# Reading a nanobody interface on a fungal TUDOR domain

An aspartate sits on a short strand of our target, its negative charge just along the chain from a proline and a glycine. Together with nearby strands and polar loops, it makes up the surface that a designed nanobody (VHH) is modelled against. The target is the Hypervirulence associated protein TUDOR domain-containing protein from Dikarya.

Target sequence: MCDNKVTDKHENVINPGDYVGTKIRGGMHEGHVEEIIMDQKRAEEVAVKNPPKVRFKNKNGKMVAHNPSTLEINDTQ

Starting nanobody sequence: EVQLLESGGGEVQPGGSLRLSCAASGFNFDGARLHWYRQAPGKQREWVSTILYDGTAFYAESVKGRFTISRDNAKNTLYLQMSSLRAEDTAVYYCARRNKDLGGRPVWGQGTLVTVKP

Predicted complex (target, then binder):
Amino acid sequence: MCDNKVTDKHENVINPGDYVGTKIRGGMHEGHVEEIIMDQKRAEEVAVKNPPKVRFKNKNGKMVAHNPSTLEINDTQ
Amino acid sequence: EVQLLESGGGEVQPGGSLRLSCAASGFNFDGARLHWYRQAPGKQREWVSTILYDGTAFYAESVKGRFTISRDNAKNTLYLQMSSLRAEDTAVYYCARRNKDLGGRPVWGQGTLVTVKP
């Protein structure tokens, strides 16, 4: 397994800066990936559980974290 | 059609610097997220850096602090300023953008070779 590679639901590798999205109750979380959290120590520092997680700022400015396999890389163009 | 053309590669000694350029056309450059990747001989292509439309930049851990990505929207040009170069930075460097029509897979330029000689 590659140490820092995670993939979205379509098996595309997710990198910091990619625009990702996923449906949630009542809407969608989407934003630019700020961090890919692979280890437990970093997960505890940012209060997320069960790495790996993809952490990004949603459109309302709130930081969220989701499993990589639930995300879709989107090109807004 | 999307065209990406990298340039600026060459040979450099360890600790040296190079600036790579990527001339882009065929899409709205000002609104695009742009990327640098690299591929060393015999290895898989790896992500290096990403810049957003507003200049916000992200870097692979292996290059953070040594490489700087930038863009000049007036010239439709992406840059990668590389400094403190090491032998492990030897690779063909590609600029890229993701394409929604390809499921988010990158569209690549032809690449420019950077060789860091011992």
């Amino acid at each position: 397994m590659c140490d820092n590679k995670v993939t979205d639901k379509h098996e595309n590798v997710i990198n910091p800066g990619d625009y990702v999205g996923t449906k949630i109750r009542g809407g969608m979380h989407e934003g630019h990936v700020e961090e890919i959290i692979m280890d437990q120590k970093r997960a505890e520092e940012v209060a997320v559980k069960n790495p790996p997680k993809v952490r990004f700022k949603n459109k309302n400015g709130k930081m969220v974290a989701h499993n990589p396999s639930t995300l879709e890389i989107n090109d807004t163009q | 059609e999307v065209q990406l053309l990298e340039s600026g590669g060459g040979e450099v000694q360890p600790g040296g610097s190079l600036r790579l350029s990527c001339a882009a056309s065929g899409f709205n450059f000002d609104g695009a997220r742009l990327h640098w990747y690299r591929q060393a001989p015999g290895k898989q292509r790896e992500w290096v850096s990403t810049i957003l439309y507003d200049g916000t930049a992200f870097y692979a851990e292996s290059v953070k602090g040594r490489f700087t990505i930038s863009r000049d929207n007036a010239k439709n040009t992406l840059y990668l300023q590389m400094s403190s170069l090491r032998a492990e930075d030897t690779a063909v460097y590609y600029c890229a953008r993701r394409n929604k029509d390809l499921g988010g897979r990158p569209v690549w330029g032809q690449g420019t070779l950077v060789t860091v000689k011992p």

Every structure and binding effect here comes from computer prediction, not from measurement. Each variant is built on the running best and compared with it, beginning with the starting nanobody. Residues are numbered sequentially along each chain, not by an antibody scheme.

## 1. G104L

G104L puts a leucine into the nanobody's CDR3 loop, and the predicted effect is neutral. The glycine only grazes target N12, whereas leucine rests against target N12, I73 and D75. Meanwhile, binder Q44 loses its hydrogen bond to target K5, binder G103 loses its backbone hydrogen bond to target N12, and binder R98 leaves target I73. Gains and losses plausibly cancel, and the mutation is not kept.

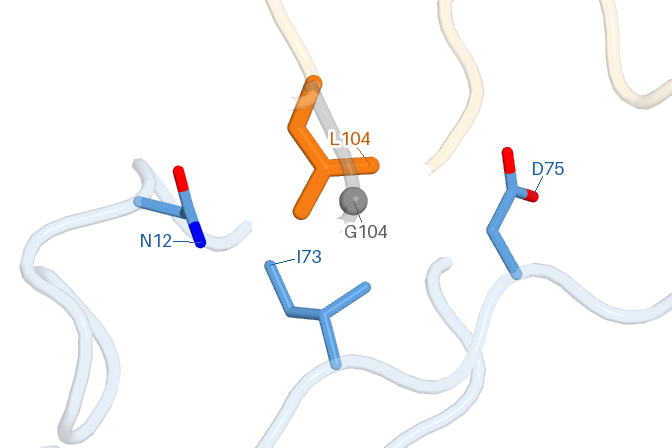
G104L with target N12, I73 and D75, showing the old side chain in gray, the new one in orange and target residues in blue. Dashes in these pictures mark polar contacts in a single prediction; the discussion ignores those that don't recur across predictions.

## 2. F58I

In CDR2, F58I has a negative predicted effect. The phenylalanine lies against target P16 and G17, and with isoleucine the nanobody cannot be placed reliably. A flat ring probably covers a proline and the exposed backbone of a glycine better than a shorter, branched side chain does. F58 stays.

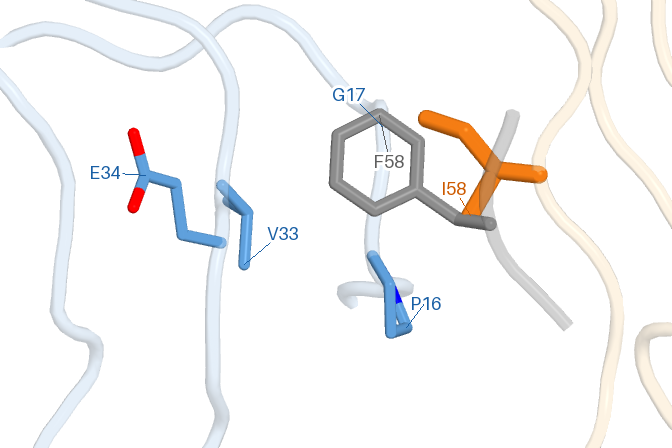
F58I with target P16, G17, V33 and E34.

## 3. N28S

The CDR1 mutation N28S makes no appreciable predicted difference. Neither asparagine nor serine keeps in touch with the target, so this exchange of small polar side chains has little to act on. The running best is unchanged.

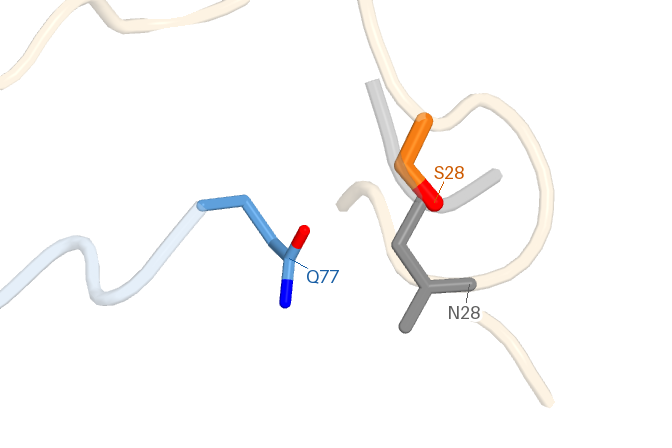
N28S, drawn with target Q77.

## 4. R97N+R105Y

R97N+R105Y replaces two CDR3 arginines, and the predicted effect is negative. Beforehand, R97 only brushes target D75 and Q77, and R105 brushes target N12. The variant yields no dependable complex and is dropped.

Such light contacts do not explain the loss. The arginines may support the loop's shape or supply charge that suits an acidic target, but neither mutation is tested alone.

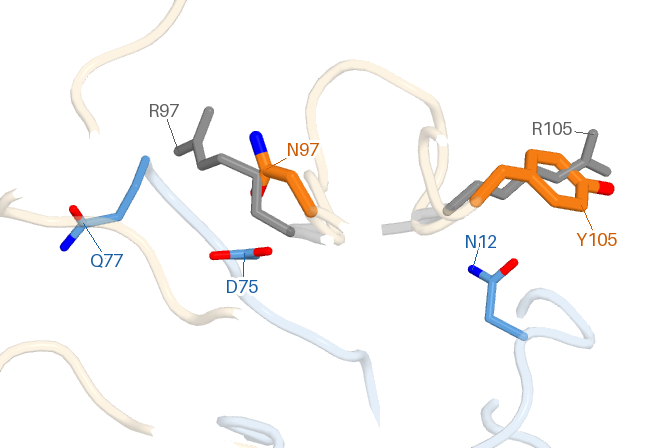
R97N+R105Y with target N12, D75 and Q77.

## 5. Y53F

Removing a hydroxyl from CDR2 with Y53F is predicted to be neutral. Tyrosine makes glancing contact with target H32, while phenylalanine has no lasting partner. The hydroxyl appears to contribute little in this design, and the running best keeps its tyrosine.

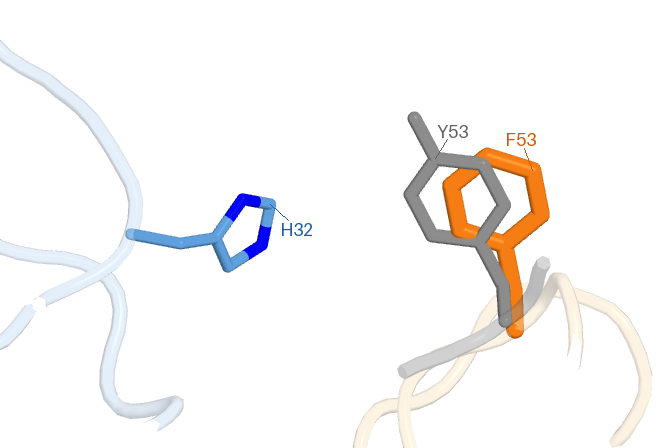
Y53F with target H32.

## 6. R98E

R98E reverses a charge in CDR3, with a negative predicted effect. The arginine forms a salt bridge with target D18, the strand aspartate. It also hydrogen-bonds to the backbone of target V13 and leans on target I73.

With glutamate, no convincing binding arrangement emerges. The likely reason is that a carboxylate would repel D18 and could not donate the hydrogen bond. R98 is retained.

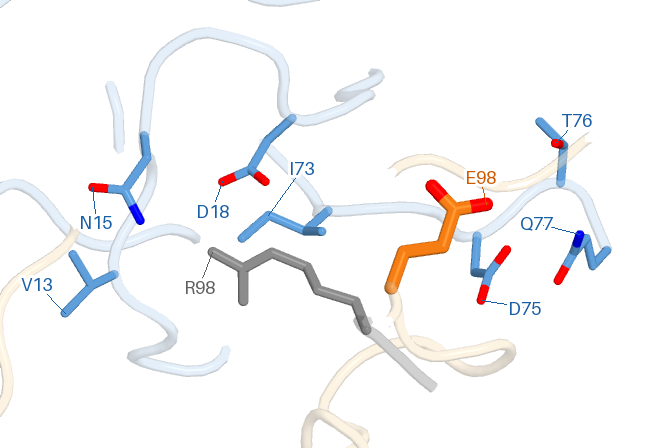
R98E laid onto the earlier design's pose, with target residues including V13, D18 and I73.

## 7. F27R+R98L

For F27R in CDR1 together with R98L in CDR3, the predicted effect is negative. F27 has no regular contact with the target, R98 engages target V13, D18 and I73, and the variant's placement is uncertain.

Leucine avoids charge repulsion but offers neither a salt bridge nor a side-chain hydrogen bond. That fits a need for arginine's polar tip, although F27R could also disturb CDR1. Neither mutation goes forward.

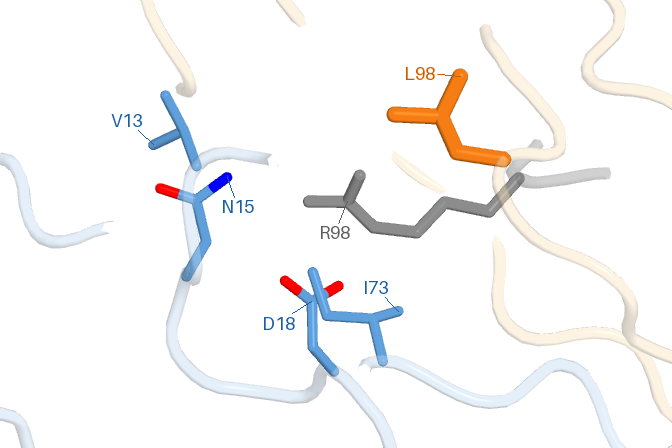
R98L laid onto the earlier design's pose, with target V13, N15, D18 and I73.

## 8. R98E+R105I

The CDR3 pair R98E+R105I comes out negative in the prediction. It removes both the arginine paired with target D18 and the one skimming target N12, and the complex cannot be modelled with confidence. Since R98E is unfavorable alone, this says little about R105I. The starting nanobody remains the running best.

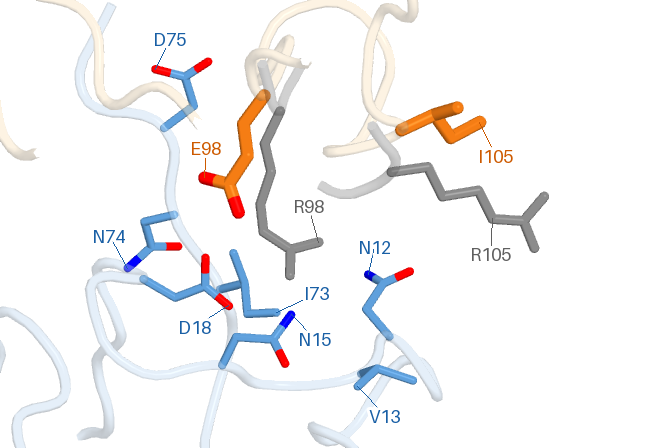
R98E+R105I laid onto the earlier design's pose, with target residues including N12, V13, D18 and I73.

## 9. R33Y+T50V

Combining R33Y in CDR1 with T50V in CDR2 has a negative predicted effect. R33 makes a salt bridge with target D75 and a hydrogen bond to the backbone of target N74, while T50 sits against target G17.

The variant has no well-defined placement and is set aside. Tyrosine's rigid ring may fit poorly, or valine may be a poor substitute for threonine beside the target's polar backbone. This pair cannot separate the two ideas.

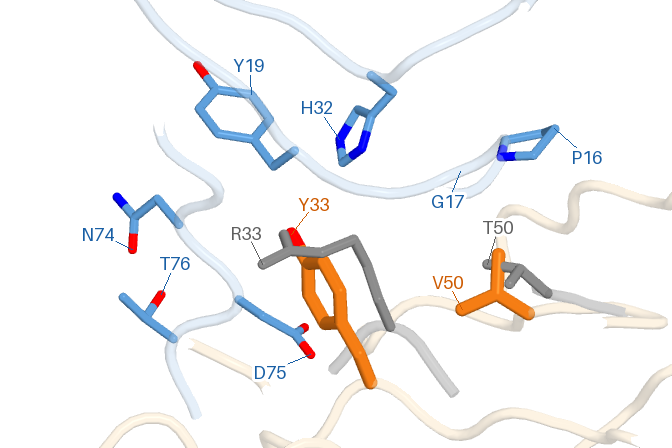
R33Y+T50V with target residues including P16, G17, H32, N74 and D75.

## 10. N28A+D30S

N28A+D30S shortens two CDR1 side chains, and the predicted effect is neutral. Neither position holds a contact with the target before or after. Even removing a negative charge brings no evident benefit here, so the pair is not adopted.

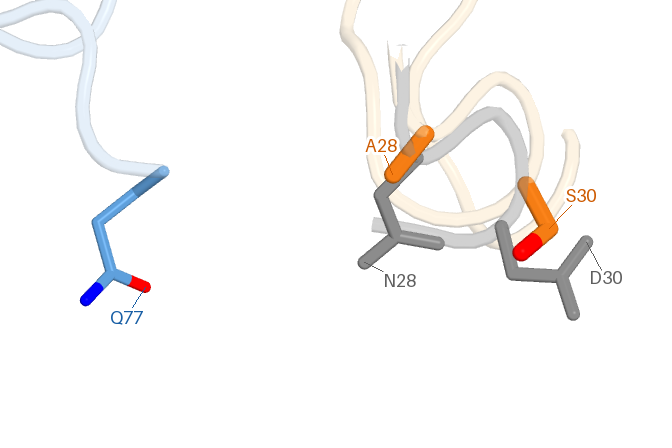
N28A+D30S, drawn with target Q77.

## 11. G31S

Adding a small side chain to CDR1 with G31S leaves the prediction about where it was. Glycine and serine both just reach Q77, the last residue of the target chain. The hydroxyl finds no steady hydrogen bond, and G31 stays.

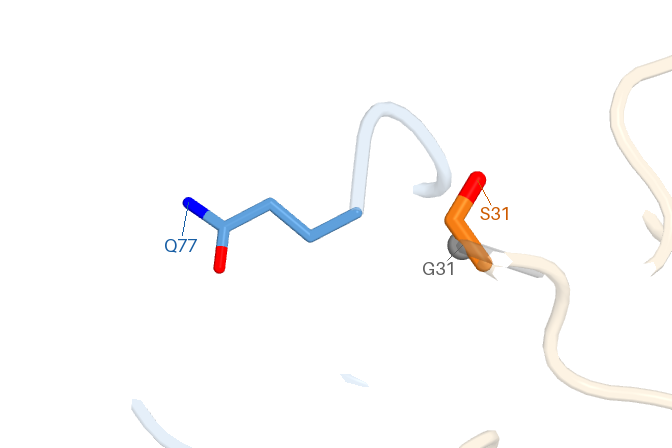
G31S with target Q77.

## 12. R33L

For R33L in CDR1, the predicted effect is positive. Arginine's salt bridge with target D75 and its hydrogen bond to the backbone of target N74 give way to a leucine nestled against target H32 and D75. Elsewhere, binder R98 picks up a salt bridge with target D75, and binder K100 settles against target T76.

Leucine may suit the histidine ring while another arginine takes care of the aspartate's charge. A salt bridge in a model is therefore not necessarily the best use of a position. R33L enters the running best.

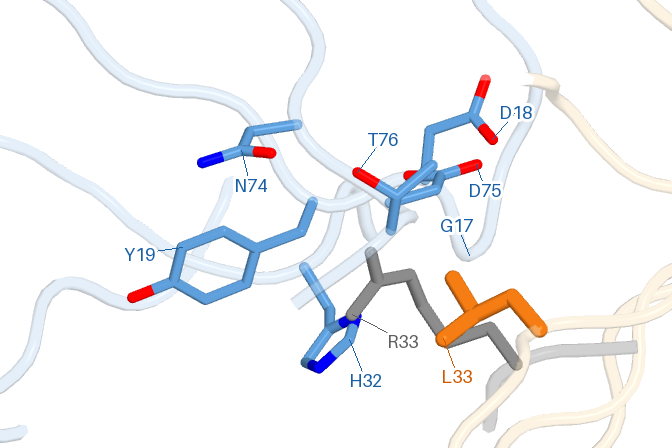
R33L with target residues including H32, N74, D75 and T76.

## 13. F58M+G103L

F58M in CDR2 plus G103L in CDR3 has a strongly negative predicted effect. In the running best, F58 covers target P16 and G17, and the G103 backbone hydrogen-bonds to target N12. The variant gives no trustworthy complex and is discarded.

Methionine, like isoleucine earlier, lacks a flat ring, and leucine may prevent a backbone shape that glycine allows. Either or both could be responsible.

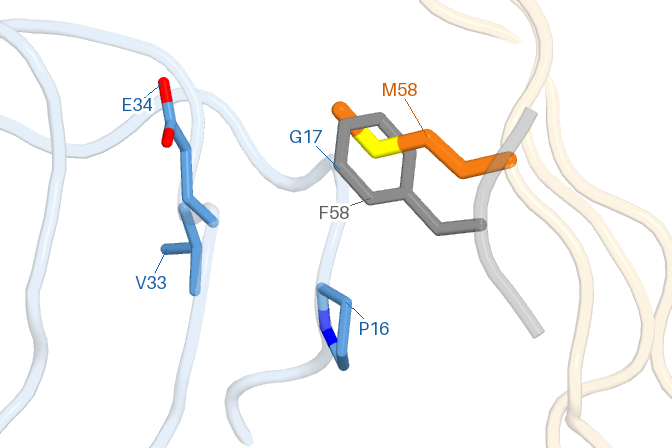
F58M with target P16, G17, V33 and E34.

## 14. Y53Q+K100S

With Y53Q in CDR2 and K100S in CDR3, the predicted effect is neutral. Glutamine grazes target H32 much as tyrosine does. Serine gives up lysine's packing against target T76 for a faint touch on target N74, and binder R98 loses its salt bridge with target D75. Those contacts seem dispensable here, but the variant offers no gain and is not kept.

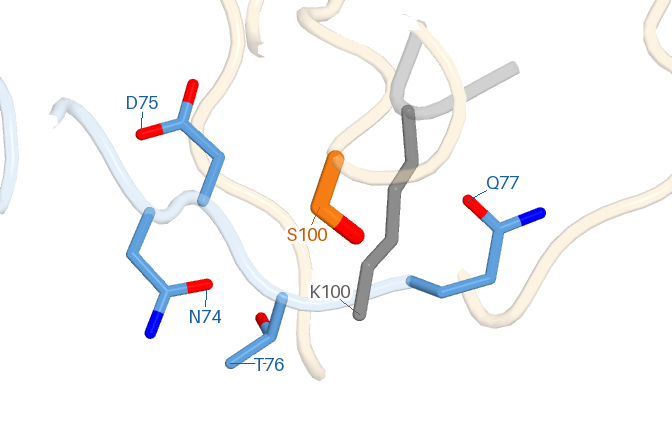
K100S with target N74, D75, T76 and Q77.

## 15. G104N

G104N places an asparagine in CDR3, and the predicted effect is strongly positive. Where glycine barely reaches target N12, asparagine lies against target I73 and hydrogen-bonds to its backbone. Binder K100 loses its contact with target T76.

Leucine at this position also reaches I73 but brings no net gain, which suggests that the amide's hydrogen bond matters more than added bulk. The comparison is imperfect, because the leucine variant lacks R33L. G104N joins R33L in the running best.

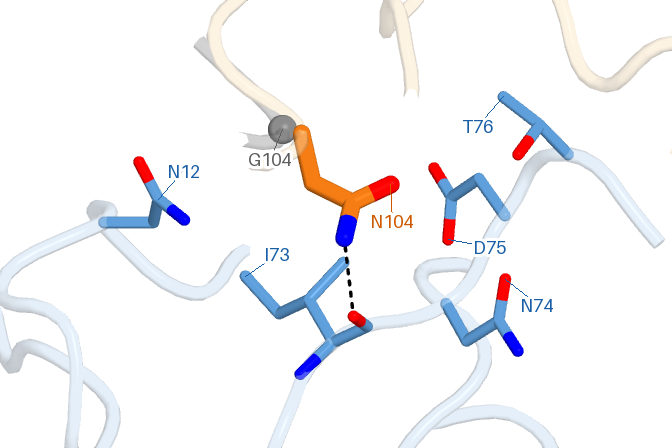
G104N with target residues including N12, I73 and N74.

## 16. A32S+H35R

The CDR1 pair A32S+H35R has a positive predicted effect. Position 32 has no stable target contact with either side chain. At position 35, histidine only brushes target D18 and D75, whereas arginine forms salt bridges with both. Binder T50 also gains a hydrogen bond to the backbone of target P16.

Arginine is longer than histidine and more reliably charged, which suits this pair of acids. The contacts point toward H35R, but no variant isolates it from A32S. Both are carried forward.

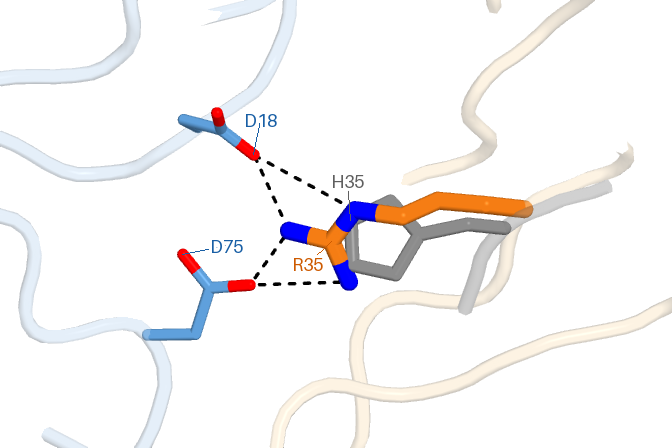
H35R with target D18 and D75.

## What this target wants from a binder

The best design overall carries A32S+R33L+H35R+G104N. Relative to the start, the predicted effect is strongly positive, and the interface is modelled with confidence.

Final nanobody sequence: EVQLLESGGGEVQPGGSLRLSCAASGFNFDGSLLRWYRQAPGKQREWVSTILYDGTAFYAESVKGRFTISRDNAKNTLYLQMSSLRAEDTAVYYCARRNKDLGNRPVWGQGTLVTVKP

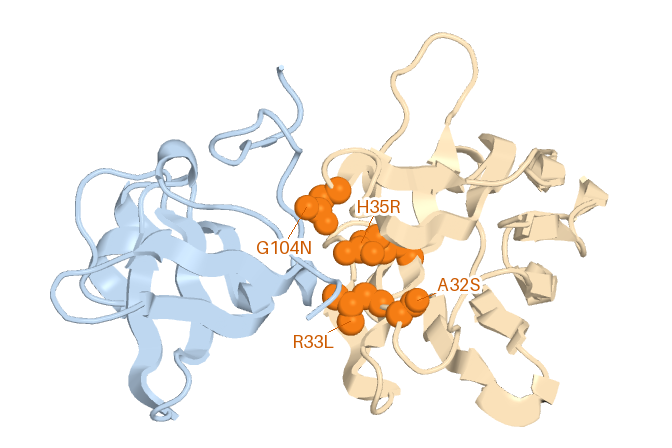
The whole final complex, with the target in pale blue, the binder in pale orange and side chains that differ from the start as orange spheres.

The predictions favor arginines facing the target's aspartates. In the final model, binder R35 bridges target D18 and D75, while binder R98 pairs with D18, hydrogen-bonds to the backbone of target V13 and rests on target I73. Placement seems to matter more than total charge, since binder position 33 does better with leucine, against target H32 and D75, than with arginine.

Over the target's N15, P16 and G17 stretch, the favored design presents the aromatic rings of W47 and F58, supported by L52 and the small, hydrogen-bonding T50. Of these, only F58 is tested alone. In CDR3, the predictions favor an asparagine at 104 that reaches the backbone of target I73, next to a glycine at 103 whose backbone bonds to target N12.

The clearest changes to avoid are an acid at binder position 98 and a branched aliphatic side chain in place of the ring at 58. Replacing binder F27, T50, R97, G103 or R105, or putting tyrosine at 33, is suspect too, though that evidence comes only from paired mutations. The substitutions tried at binder positions 28, 30, 31, 53 and 100 leave predicted binding about the same.